# Variants of a nanobody against an Imm33-like domain-containing protein

The target was an Imm33-like domain-containing protein from Bacillota.

Target sequence: MIKFSDKIVTAKNVLQLDEVYLQRASDCEKGDSGWYIGSVEETEDELEAFYAYQLLKIRPSIIQVLALPYEYLVVFEKGKIKAILDDKDVDVWNGVIN

Starting nanobody sequence: QLQLVESGGGLVQAGGSMRLSCAASGTDRSRLMGWHRQAPGKQRELVARILGSVTYYDDSVKGRFTISRDNTKNTVYLQMNSLKVEDTAVYYCAAREGYFYPSTKNRLYWGQGTQVTVSS

In silico complex, binder last:
């Protein structure tokens, strides 16, 4: 379970972008959530780390997804969830059940 | 040590079609994969990128190129139709290591490239 004091790693300046993805790695250290936030369109990034509670001030919409299981991946566009991929890359947000 | 191997390039006449392949190996699967290209005298530019059900295309290739991925082979494809002379470039596969802990291995990895030449 993620805690507000867990760390989230981001690409530098990614939190200003309209389209970002979040991916949760399962092999993270204690005190790290495993979440990484990056840009779908970037090539190389410097990294930053934030406590989860700090991100509530910057991008509150991501709190909707922070409790998702390890290996999940989320794509946001313009502050809205565009897709949620499970650990098998099945899109569980856009009606995969159809 | 993600390794990317492109294949499928070559010479094609304008209006023709070509399919590029890129196989990733050497690590766990990469979830974000894509294609870039570099034309002579120009900077490398993003052509297409795929992340599960989410795709991206540069405006210059929309409607002509299709990116797809075989989840079982960790292989991404670029189907290029209605090729134009201006599509001539070295095409590079790119992948981001997506399962490793980001603080030490969050890089975009590149293949060696495959030449696509479109003749008029």
């Amino acid at each position: 379970m993620i805690k507000f004091s867990d760390k989230i790693v981001t690409a530098k300046n990614v939190l200003q972008l309209d389209e970002v993805y979040l991916q949760r790695a399962s092999d993270c250290e204690k005190g790290d959530s495993g979440w990484y936030i990056g840009s779908v369109e970037e090539t190389e990034d410097e990294l930053e780390a934030f406590y989860a509670y700090q991100l509530l001030k910057i991008r509150p919409s991501i709190i909707q997804v922070l409790a998702l299981p390890y290996e999940y991946l989320v794509v946001f566009e313009k502050g809205k969830i565009k897709a949620i991929l499970d650990d098998k890359d099945v899109d569980v947000w856009n009606g995969v059940i159809n | 040590q993600l390794q990317l191997v492109e294949s499928g390039g070559g010479l094609v006449q304008a209006g023709g079609s070509m399919r590029l392949s890129c196989a990733a190996s050497g690590t766990d699967r990469s979830r974000l994969m894509g294609w870039h290209r570099q034309a002579p005298g120009k900077q490398r530019e993003l052509v297409a990128r795929i992340l599960g059900s989410v795709t991206y295309y540069d405006d210059s290739v929309k409607g002509r190129f299709t990116i797809s991925r075989d989840n079982t082979k960790n292989t991404v494809y670029l189907q290029m139709n209605s090729l134009k002379v201006e599509d001539t470039a070295v095409y590079y596969c790119a992948a981001r290591e997506g399962y490793f802990y980001p603080s030490t291995k969050n890089r975009l990895y590149w293949g060696q490239g495959t030449q696509v030449t479109v003749s008029s």

All structures and binding effects described here were predicted by computation, and none was measured.

## R31L

In the starting nanobody, the first parent, Arg31 of CDR1 formed a salt bridge with target Asp89, hydrogen-bonded to the backbones of Glu71 and Asp86, and lay against Leu73. Leucine was predicted to be deleterious and was not kept. The mutant could not be placed reliably on the target, so its contacts were unknown, but a leucine side chain can make none of those polar interactions.

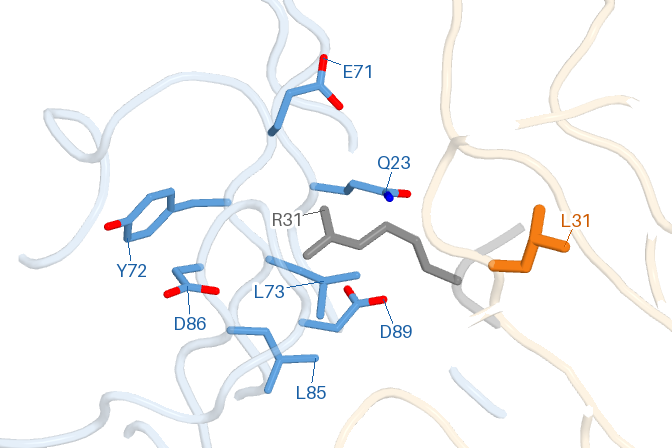
R31L near target Glu71, Leu73, Asp86 and Asp89, with the old side chain gray, the new one orange and target residues blue. Here and below, any dashes link polar atoms that lie close in one sampled model; the description keeps to bonds found in a majority of the models.

## R96T

Arg96 in CDR3 paired with target Asp45 and hydrogen-bonded to Tyr21 and the Thr43 backbone. Threonine was computed to be unfavorable. It found no consistent partner, the nanobody shifted, and binder Leu108 lost contact with target Thr43. A short, uncharged side chain probably could not engage this acidic loop.

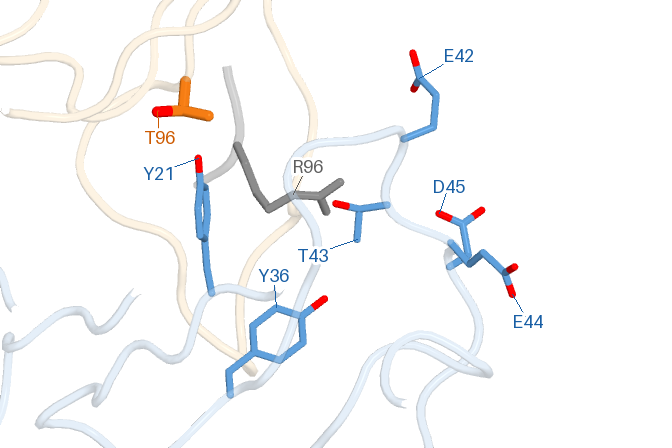
R96T with target Tyr21, Thr43 and Asp45.

## R29K

Lysine replaced CDR1 Arg29, which formed a salt bridge with target Asp89. The prediction was neutral, and the parent stayed. Lys29 made no lasting contact, while binder Val54 gained one with target Lys82, suggesting that this salt bridge was dispensable or easily offset.

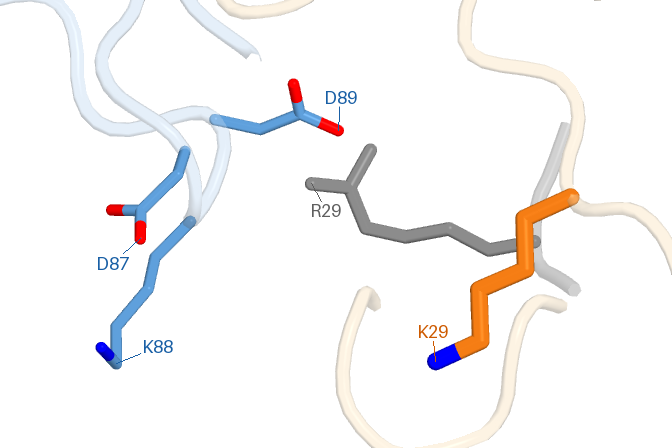
R29K beside target Asp87, Lys88 and Asp89.

## V54F

Val54 in CDR2 only grazed target Val75, Lys82 and Ala83. Enlarging it to phenylalanine was predicted to be deleterious. The ring rested against Val75 and Lys82, and binder Tyr99 reached target Ala25, but binder Arg96 lost its hydrogen bond to target Thr43. The added bulk may have disturbed the fit elsewhere.

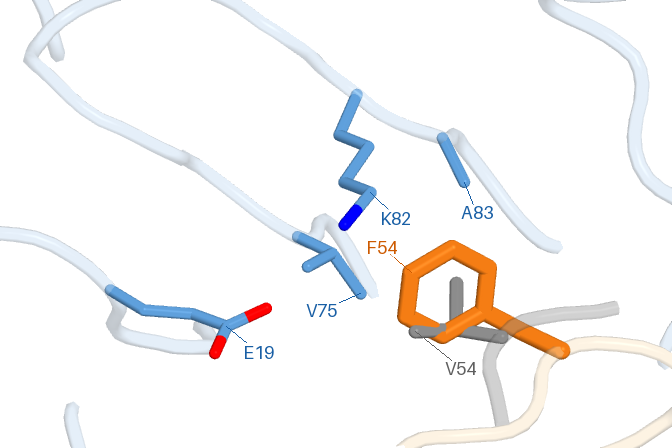
V54F with target Val75, Lys82 and Ala83.

## L51Y

Leu51 in CDR2 sat against target Tyr21 and Leu73. The tyrosine mutant was computed to be unfavorable. Tyr51 hydrogen-bonded to target Glu19 and touched Leu73 and Val75, but the nanobody moved, costing its Arg96, Asn106 and Leu108 interactions with the target. The large, rigid ring probably fitted only at the expense of CDR3.

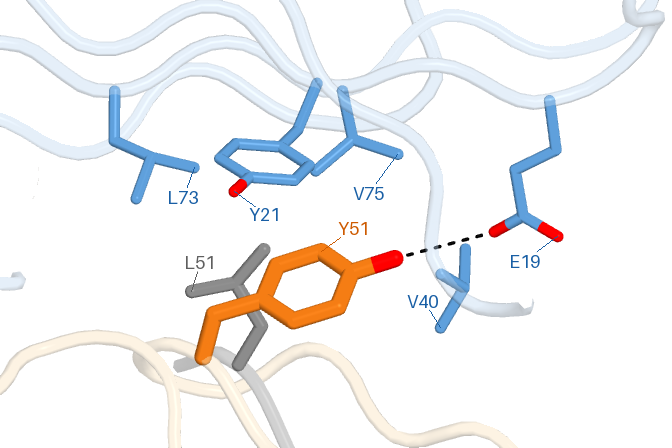
L51Y among target Glu19, Tyr21, Leu73 and Val75.

## L51M

The same leucine, next to target Tyr21 and Leu73, was changed to methionine. This was predicted to be neutral, and leucine was retained. Met51 contacted target Tyr21 and Val40, while binder Leu46 and Tyr56 picked up target Glu41. A flexible nonpolar chain apparently suited this hydrophobic patch better than tyrosine did.

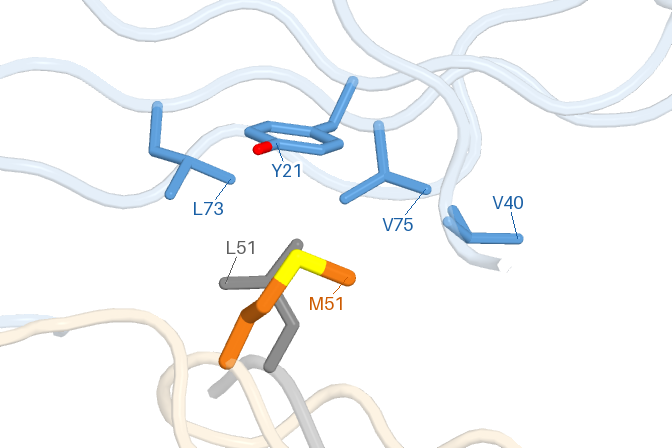
L51M among target Tyr21, Val40, Leu73 and Val75.

## R96K

Lysine took the place of binder Arg96, whose partners were target Tyr21, Thr43 and Asp45. The mutation was predicted to be strongly beneficial, and this mutant became the parent.

Lys96 kept the Asp45 salt bridge but hydrogen-bonded to the backbones of target Ser39 and Glu41 instead. Binder Arg29 also gained a salt bridge to target Glu71, and binder Leu51 met target Val75. Together with R96T, this suggested that the site needed reach and positive charge, and that lysine's compact ammonium group fitted among the backbone carbonyls better than arginine's broad guanidinium.

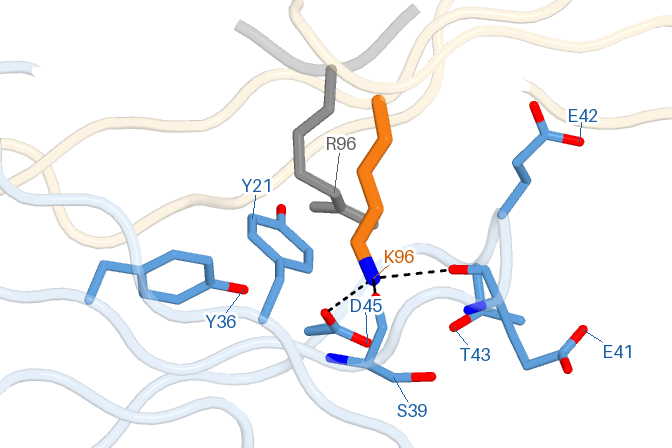
R96K with target Tyr21, Ser39, Glu41, Thr43 and Asp45.

## R29Y

In the new parent, Arg29 formed salt bridges with target Glu71 and Asp89 and a hydrogen bond to the Asp87 backbone. Tyrosine here was computed to be strongly unfavorable. It lay against Asp89 and hydrogen-bonded to it, but the nanobody was displaced. Binder Gly34 and His36 lost their hydrogen bonds to target Glu42, and binder Leu32 left target Val40. Since lysine had earlier been tolerated without a salt bridge, the likely cause was the ring's bulk or the loss of charge near an acidic loop.

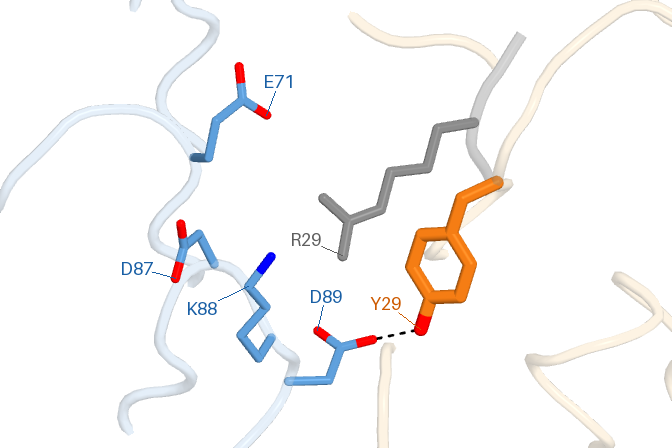
R29Y near target Glu71, Asp87 and Asp89.

## R31W

Binder Arg31, still engaging target Glu71, Leu73, Asp86 and Asp89, was mutated to tryptophan. A strongly deleterious effect was predicted. Trp31 gave up all those partners and rested on target Gln23. With leucine also unfavorable, hydrophobic surface seemed a poor substitute for arginine's charge and hydrogen bonds.

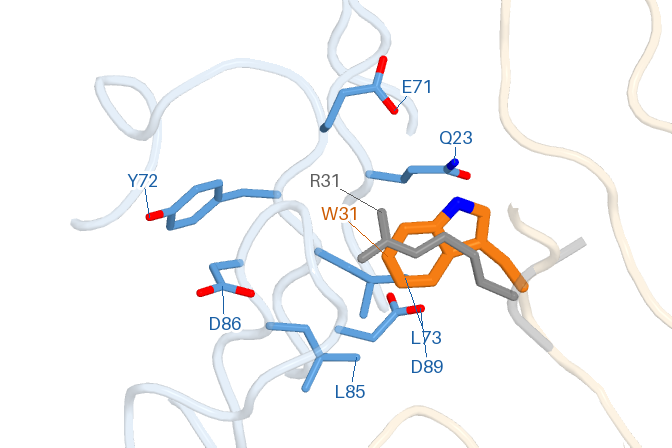
R31W with target Gln23, Glu71, Leu73, Asp86 and Asp89.

## R107K

Arg107 in CDR3 made only glancing contact with target Glu44. Lysine was computed to be unfavorable, so arginine stayed. Lys107 brushed Glu44 just as lightly, and the contacts did not explain the result.

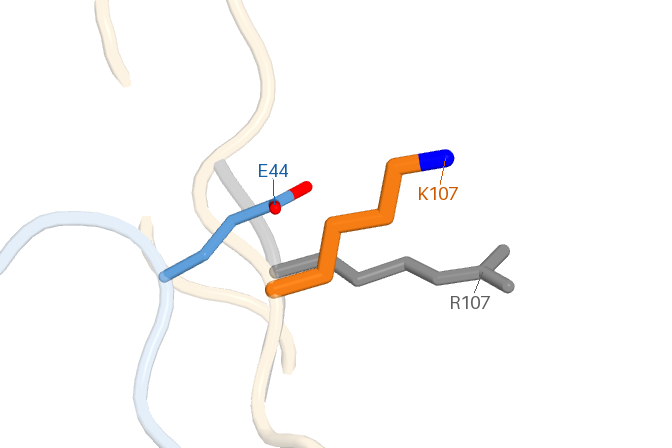
R107K beside target Glu44.

## R49L

Arg49 in CDR2 hydrogen-bonded to the backbone of target Val40 and lay along Val40 and Glu42. Substituting leucine was predicted to be neutral, leaving the parent unchanged. Leu49 preserved the packing without the hydrogen bond, which implied that the bond added little net benefit.

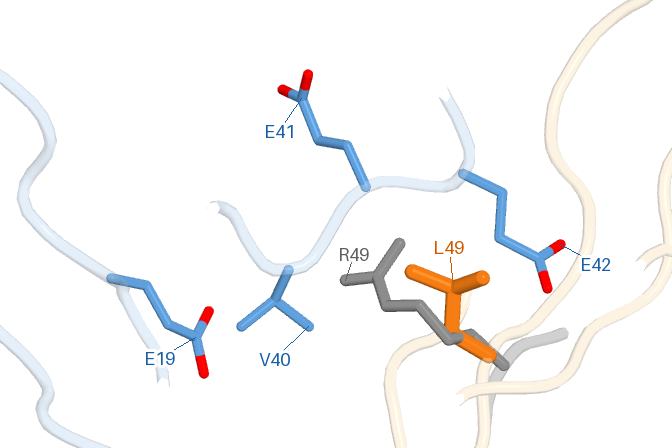
R49L with target Val40 and Glu42.

## R49K

Lysine was then tried for the same arginine, against target Val40 and Glu42. It too was predicted to be neutral and was not carried forward. Lys49 retained the Val40 backbone hydrogen bond and the Glu42 contact, and binder Tyr56 gained interactions with target Glu19 and Val40. The position appeared tolerant, perhaps because each side chain tried offered aliphatic carbons for packing.

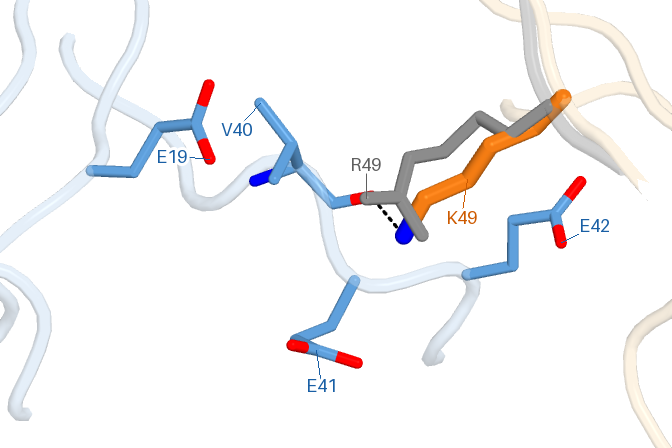
R49K with target Glu19, Val40 and Glu42.

## G98D

Gly98 in CDR3 scarcely reached target Gln23. Aspartate was computed to be favorable and joined R96K in the parent. Asp98 settled against Gln23, while binder Tyr99 and Tyr101 gained contacts with target Ala25 and Cys28, respectively. Replacing a flexible glycine may have steadied the loop and positioned these tyrosines. Whether the negative charge itself helped was not tested.

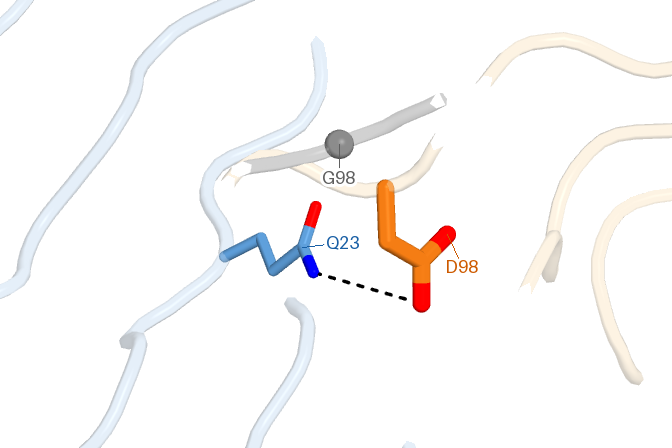
G98D beside target Gln23.

## N106I

Asn106 in CDR3 touched and hydrogen-bonded to target Tyr36, and shared a backbone-to-backbone hydrogen bond with target Asp45. The isoleucine mutant was predicted to be beneficial and became the parent. Ile106 lost the bond to Tyr36, kept the backbone bond, and packed against both residues. Nonpolar contact with the aromatic ring was probably worth more than a hydrogen bond that water could also supply.

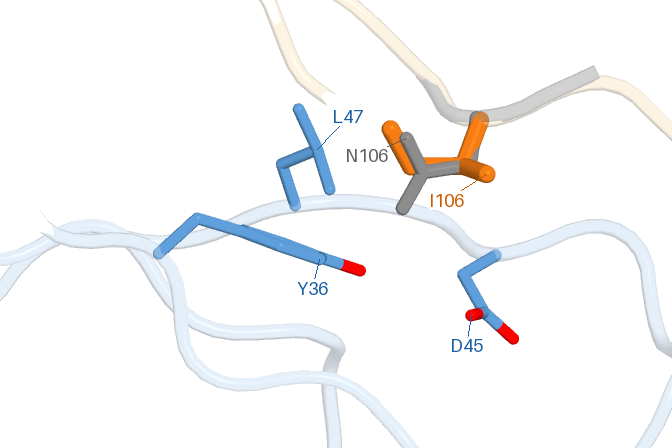
N106I with target Tyr36, Asp45 and Leu47.

## I106G

Glycine removed the side chain that binder Ile106 laid against target Tyr36 and Asp45. The computed effect was unfavorable, and isoleucine was kept. At this position only the backbone bond to Asp45 survived, and binder Lys96 also lost its bond to target Glu41. Lost packing, possibly with a looser loop, was the likely reason.

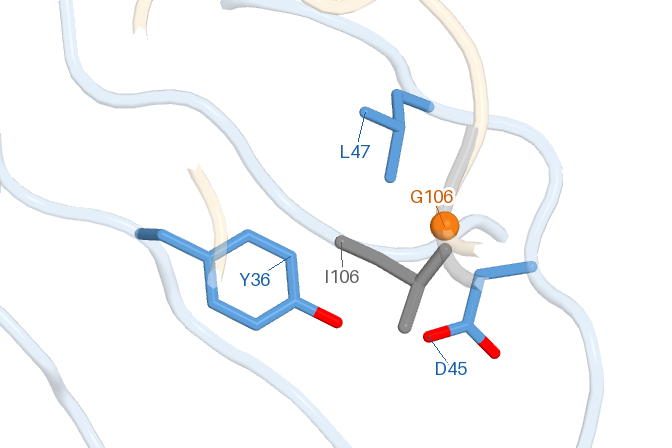
I106G with target Tyr36, Asp45 and Leu47.

## R107F

Binder Arg107, at the fringe of target Glu44, was changed to phenylalanine. The mutation was predicted to be neutral and was not adopted. Phe107 stayed marginal, although binder Lys105 gained a salt bridge with target Glu46 and binder Ile106 reached target Leu47. Positive charge therefore seemed unnecessary here, and the lysine result remained unexplained.

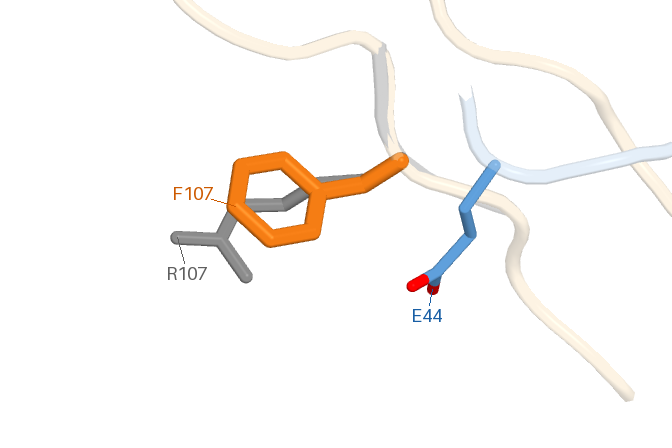
R107F beside target Glu44.

## R96K+G98D+N106I

The best design of the series carried R96K+G98D+N106I. Its binding was computed to be far more favorable than that of the starting nanobody, and its interface was predicted with confidence.

Final sequence: QLQLVESGGGLVQAGGSMRLSCAASGTDRSRLMGWHRQAPGKQRELVARILGSVTYYDDSVKGRFTISRDNTKNTVYLQMNSLKVEDTAVYYCAAKEDYFYPSTKIRLYWGQGTQVTVSS

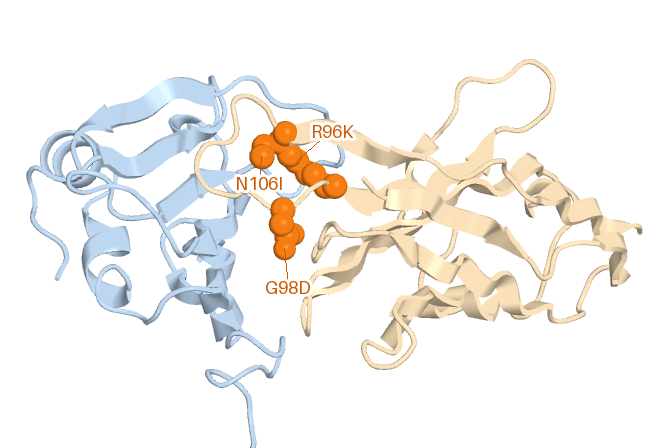
The final complex, with the target pale blue, the binder pale orange and the side chains of R96K+G98D+N106I as orange spheres.

## What this target wants from a binder

The predictions favored well-fitted positive charges at the target's acidic loops. Binder position 96 did best as lysine, reaching target Asp45 and the Ser39 and Glu41 backbones. Position 31 did best as arginine, engaging target Asp89 and the Glu71 and Asp86 backbones. Arginine or lysine served at position 29.

On the target's strands, the predictions favored medium-sized nonpolar side chains: leucine or methionine at binder position 51 against target Tyr21, and isoleucine at 106 against target Tyr36. Aspartate was preferred to glycine at binder position 98, beside target Gln23. Binder position 49 accepted arginine, lysine or leucine.

The predictions disfavored aromatic rings at binder positions 29, 31, 51 and 54, as well as leucine at 31, threonine at 96, glycine at 106 and lysine at 107. New local contacts often came with losses elsewhere, so a mutation was best judged by its modelled effect on the whole interface.